# Mutations in an antibody Fv directed at a Clostridium butyricum phage protein

The target is a phage protein from Clostridium butyricum.

Target sequence: MNGFNEEVFIPEKIRSGANIPVKVSEVDLKAAESIKEMQPVYYNSTSKEFTIKSENGELYGFSAVASEVSEENISKTQIPVYLSGEFYKSSVKDVLANEEDVNALAILARKLGIFLE

Starting Fv, with VH and VL each numbered sequentially: VH: EVQLQESGPSLVKPSQTLSLTCSVTGDLVTNHDWSWIRKFPGNKLEYMGYILIVGQTFYHPSLKSRISITRDTSKNQYYLQLNSVTTEDTATYYCASDNGDVWGAGTTVTVSS VL: DIVLTQSPATLSVTPGDSVSLSCRASQSVDPDLHWYQQKSHESPRLLIKYISQSVSGIPSRFSGSGSGTDFTLSINSVETEDFGMYFCQQDLLNPYTFGGGTKLEIK

All structures and binding changes are computational predictions, and none has been checked by experiment.

## VH H32R

VH H32R strengthens predicted binding and becomes the incumbent. In CDR-H1, histidine hydrogen-bonds to target E55, whereas arginine forms a salt bridge while still lying against it. Pairing this acid with a positive charge probably explains the gain, although new contacts also appear elsewhere, including VH Y50 against target K53.

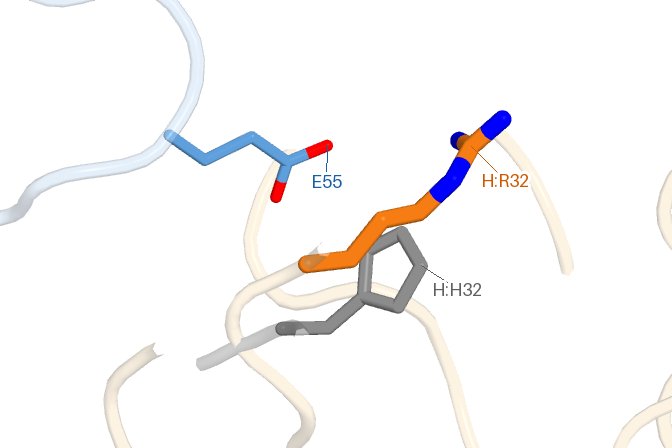
VH H32R beside target E55, with the old side chain gray, the new one orange and the target blue. Here and below, any dashes link polar atoms that lie close in one sampled model; the description keeps to bonds found in a majority of the models.

## VH R32H/D33Q/N99K

Computed binding falls sharply with VH R32H/D33Q/N99K. All three original residues contact target E55, and VH D33 also hydrogen-bonds to target S54. The mutant cannot be placed reliably on the target, and no single mutation can be blamed.

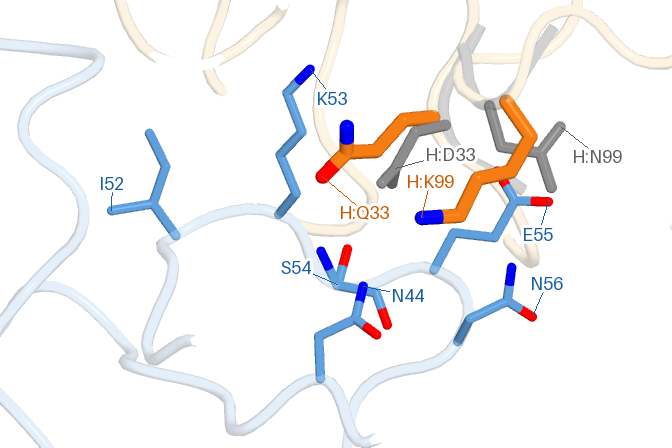
VH D33Q/N99K overlaid on the incumbent's pose, near target K53, S54 and E55.

## VL D91N

VL D91N is expected to hurt binding. The CDR-L3 aspartate forms salt bridges with target K30 and K53, while asparagine retains only the backbone hydrogen bond to K30. Since the two side chains are similar in size, the missing charge is the likely cause.

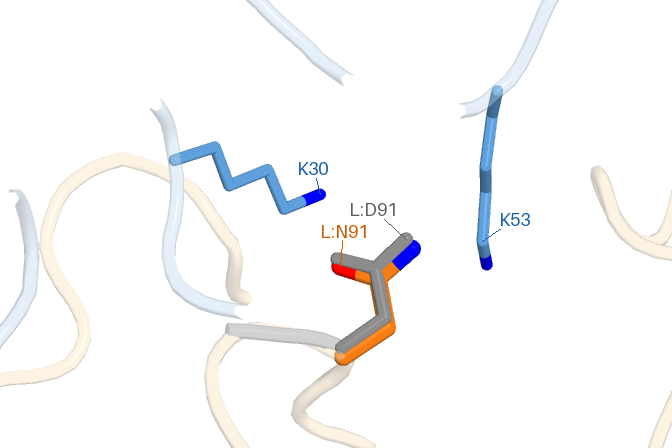
VL D91N with target K30 and K53.

## VH V54T

Predicted binding is weaker with VH V54T. Both valine and threonine rest against target L96 from CDR-H2, so the local contacts do not explain the result. Elsewhere, VH R32 loses its salt bridge to target E55, which may contribute.

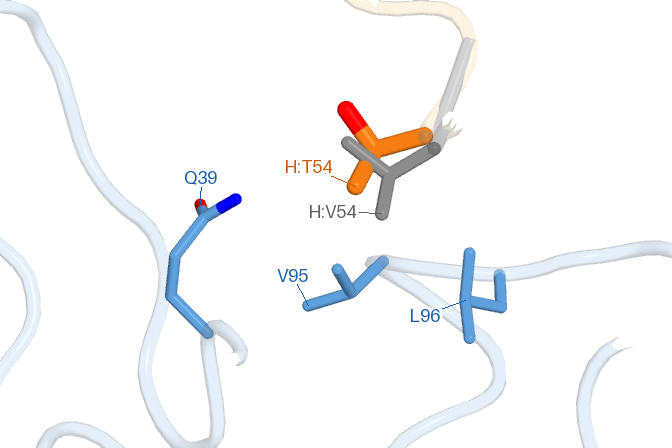
VH V54T near target Q39, V95 and L96, with the incumbent overlaid on the mutant's pose.

## VH Y50N

VH Y50N brings a large predicted loss. The CDR-H2 tyrosine hydrogen-bonds to target E33 and lies against target K53. Asparagine keeps no stable contact, probably because it lacks the ring's reach and surface.

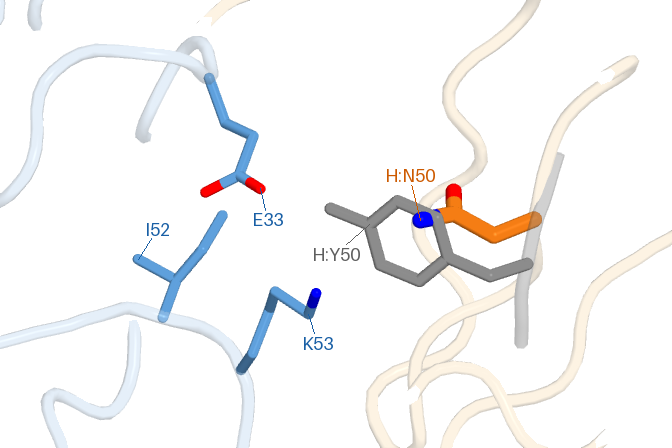
VH Y50N with target E33, I52 and K53.

## VL K49N

Computed binding goes down with VL K49N. This framework lysine only grazes target T46, and asparagine makes no lasting contact. The effect may be indirect, as VL Q53 loses its hydrogen bond to the backbone of target T46.

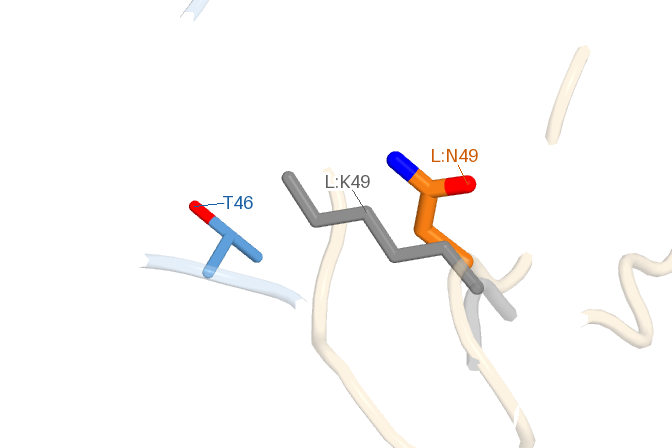
VL K49N beside target T46.

## VH D33E/VH L52F/VL Y50H

Predicted binding is far weaker for VH D33E/VH L52F/VL Y50H. In the incumbent, these positions respectively meet target S54 and E55, target K53, and target T46 and S47. The larger VH side chains may crowd the interface, but there is no dependable pose to confirm this.

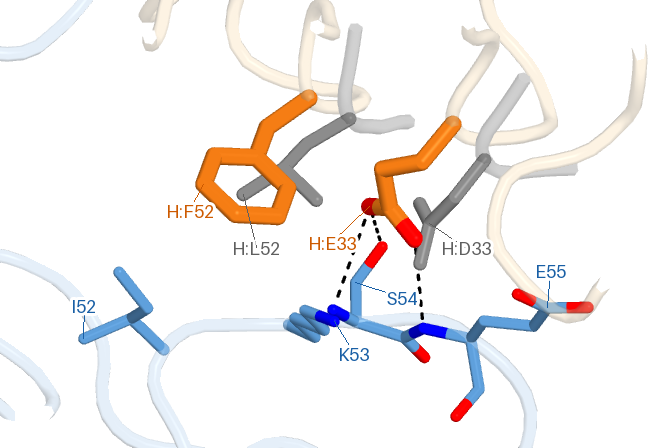
VH D33E/L52F with target I52, K53, S54 and E55.

## VH Y50A

VH Y50A sharply lowers computed binding and leaves the pose uncertain. Alanine has neither the hydroxyl that bonds to target E33 nor the ring that meets target K53. As with asparagine, the result suggests that these contacts anchor the interface.

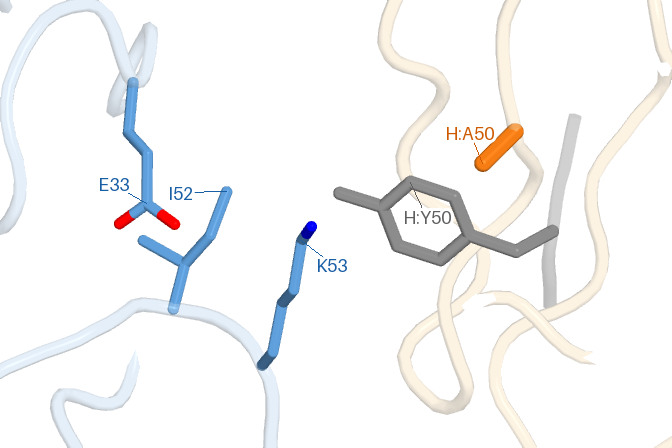
VH Y50A with target E33, I52 and K53.

## VH V54N/VH Q56I/VL D32R

A large predicted loss follows VH V54N/VH Q56I/VL D32R. Beforehand, VH V54 touches target L96, VH Q56 hydrogen-bonds to target Q39, and VL D32 pairs with target K30. Arginine could repel that lysine, and isoleucine cannot form the side-chain hydrogen bond, but no reliable complex emerges and the effects cannot be separated.

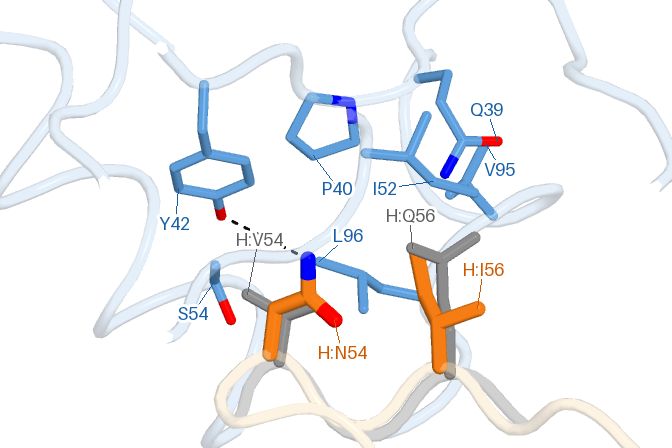
VH V54N/Q56I near target Q39, P40, V95 and L96.

## VL L92F

VL L92F is expected to hurt binding severely. The CDR-L3 leucine makes a backbone-to-backbone hydrogen bond with target A32, which phenylalanine could in principle keep. The mutant has no trustworthy pose, and the contacts leave the loss unexplained.

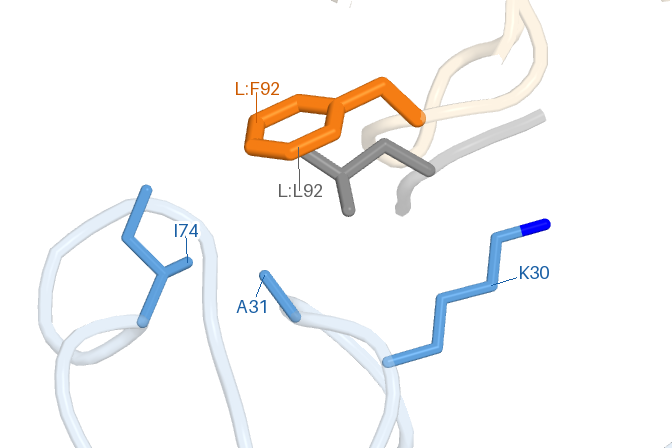
VL L92F with target K30, A31 and I74.

## VH R32N/VH D98G/VL N94T

Computed binding drops steeply with VH R32N/VH D98G/VL N94T. The VH mutations remove the charges that pair with target E55 and K53, while the replaced VL N94 hydrogen-bonds to target A32 and E33. Losing two salt bridges is a plausible cause, though the mutant's placement is unresolved.

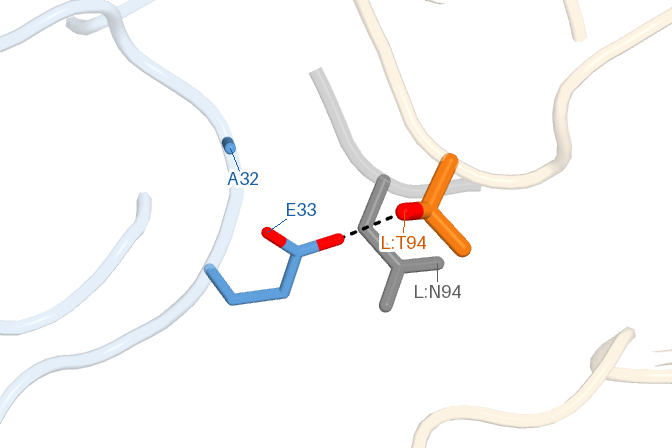
VL N94T with target A32 and E33.

## VL L93F

VL L93F makes predicted binding much weaker. Leucine contacts target V69, whereas phenylalanine meets target N73 and the Fv shifts. Both VH Y50 and VH F58 lose contacts with target E33, suggesting that accommodating the ring disturbs the wider interface.

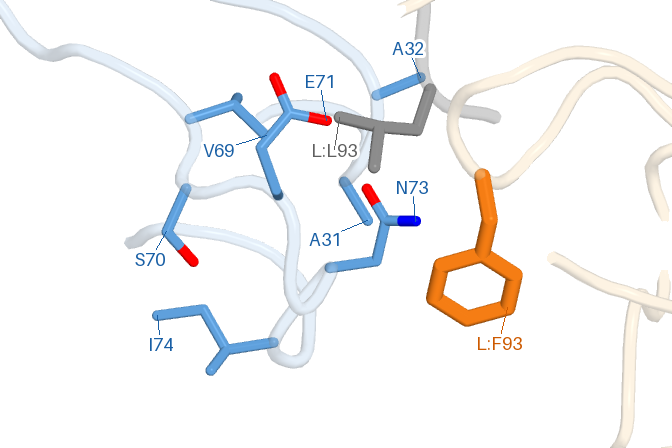
VL L93F near target V69, N73 and I74.

## VH V54T/VH F58Y/VL Q53T

Computed binding goes up with VH V54T/VH F58Y/VL Q53T, and this mutant becomes the incumbent. VH T54 now touches target P40 and V95 as well as L96. VH Y58 keeps the ring contacts with target E33 and I52 and adds a hydrogen bond to the backbone of target S34, presumably through its hydroxyl. In CDR-L2, VL T53 rests against target T46, replacing glutamine's hydrogen bond to that residue's backbone.

VH V54T alone gives a predicted loss, so the gain appears to depend on one or both accompanying mutations. Neither is tested separately.

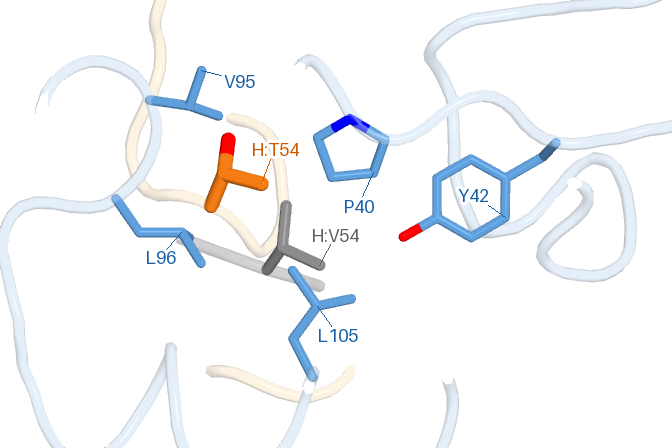
VH V54T with target P40, Y42, V95, L96 and L105.

## VL Y50D/L93P/Y96K

VL Y50D/L93P/Y96K produces a large predicted loss, with no credible pose. It removes the VL Y50 ring from target N44, T46 and S47, and the VL L93 side chain from target N73 and S75. It also replaces VL Y96, which bonds to target E33 and touches target K53, with a lysine that might repel the latter.

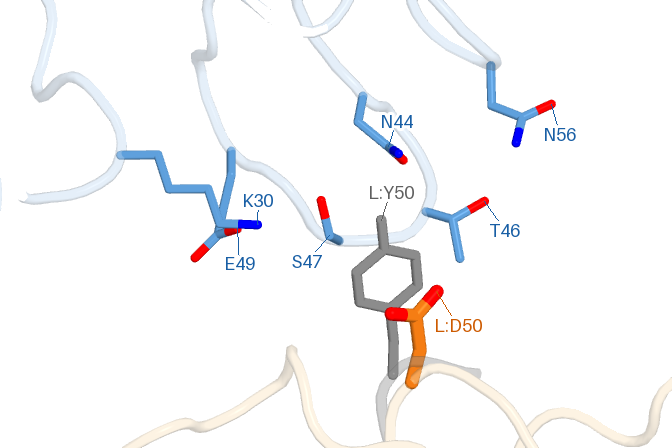
VL Y50D near target N44, T46, S47 and E49.

## VH D33Q/VH Y58K/VL Y50S

Predicted binding weakens greatly with VH D33Q/VH Y58K/VL Y50S. The mutant alters a hydrogen-bonding partner of target S54 and loses two rings, one against target E33 and I52 and one against target N44, T46 and S47. Reduced packing may be responsible, but the new contacts cannot be modelled with confidence.

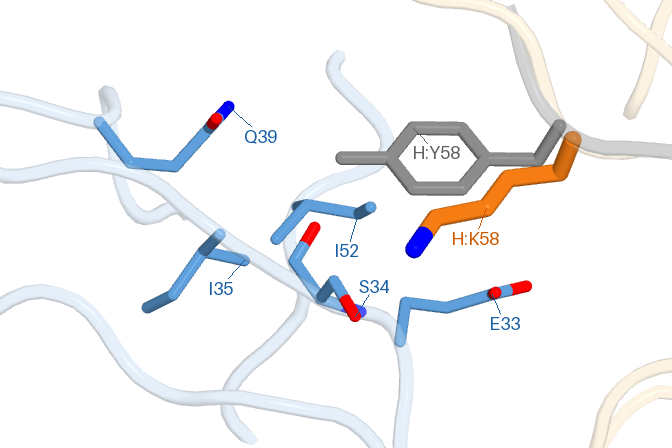
VH Y58K overlaid on the incumbent's pose, near target E33, S34 and I52.

## VH R32N/T54R/D98E

VH R32N/T54R/D98E is expected to hurt binding badly, and its pose is undetermined. Asparagine shortens the side chain facing target E55, and arginine may be too bulky and polar beside target P40, V95 and L96. In CDR-H3, glutamate keeps the charge that pairs with target K53 but may misplace it.

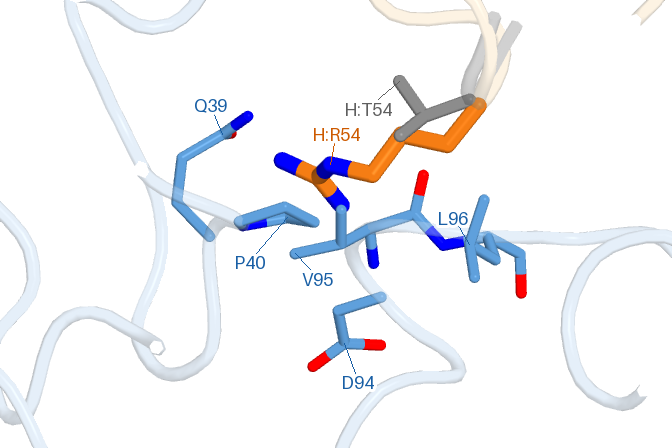
VH T54R overlaid on the incumbent's pose, near target P40, V95 and L96.

## VH Y50Q

With VH Y50Q, computed binding is far lower. Glutamine loses the hydrogen bond to target E33 and only brushes target K53, while VH L52, Q56 and Y58 each lose a packing contact. A flexible amide is apparently a poor substitute for the rigid ring.

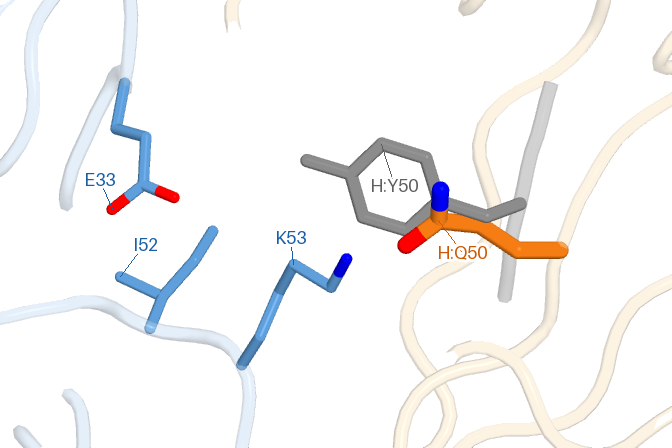
VH Y50Q with target E33, I52 and K53.

## VH D33G/VH Y50F/VL N94S

VH D33G/VH Y50F/VL N94S gives a heavy predicted loss and no reliable complex. Glycine removes a side chain facing target S54 and E55, and phenylalanine lacks the hydroxyl that bonds to target E33. VL N94 only skims that glutamate in the incumbent, so the VH mutations seem the likelier causes, though neither is isolated.

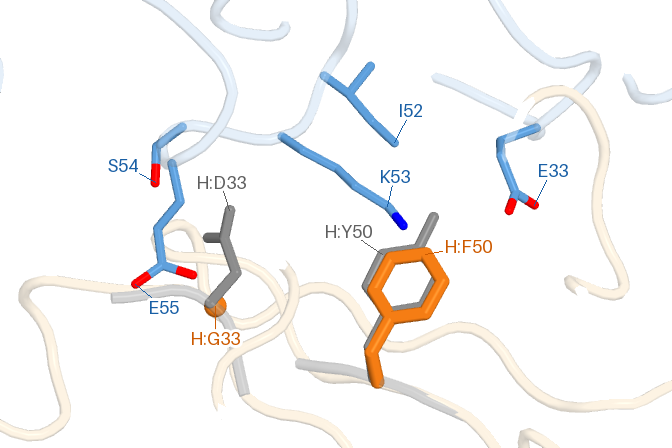
VH D33G/Y50F overlaid on the incumbent's pose, near target E33, K53, S54 and E55.

## The resulting design and what the predictions favor

The best design carries VH H32R/V54T/F58Y and VL Q53T, and its predicted binding is far stronger than that of the starting Fv.

Final sequence: VH: EVQLQESGPSLVKPSQTLSLTCSVTGDLVTNRDWSWIRKFPGNKLEYMGYILITGQTYYHPSLKSRISITRDTSKNQYYLQLNSVTTEDTATYYCASDNGDVWGAGTTVTVSS VL: DIVLTQSPATLSVTPGDSVSLSCRASQSVDPDLHWYQQKSHESPRLLIKYISTSVSGIPSRFSGSGSGTDFTLSINSVETEDFGMYFCQQDLLNPYTFGGGTKLEIK

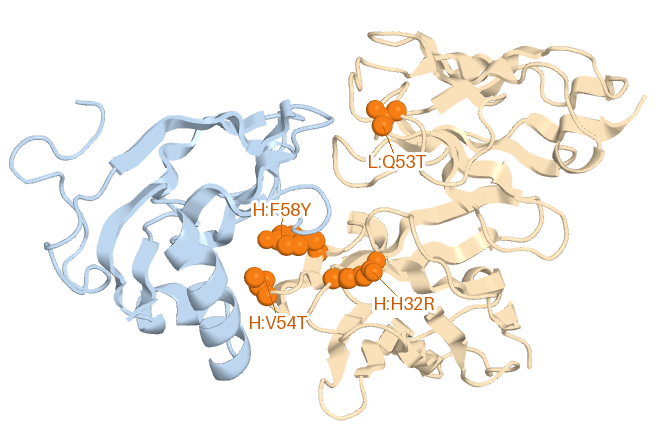
The final complex, with the target pale blue, the Fv pale orange and side chains that differ from the start as orange spheres.

The predictions favor acids opposite the target's lysines: VH D98 at target K53, and VL D32 and D91 at target K30. Around target S54 and E55, they favor hydrogen bonding from VH D33, despite its like charge, and arginine over histidine at VH 32. That arginine still touches target E55 in the final model, but without its earlier salt bridge.

Tyrosines supply both packing and hydrogen bonds. The evidence is clearest for VH Y50, at target E33 and K53, where every single replacement tried causes a large predicted loss. VH Y58, VL Y50 and VL Y96 play similar roles, though they are changed only in combinations. Threonine at VH 54, beside target V95 and L96, and at VL 53, beside target T46, is supported only as a set with VH Y58.

The predictions argue against shrinking VH Y50, neutralizing VL D91, replacing VL K49 with asparagine, or putting phenylalanine in place of the leucines at VL 92 and 93.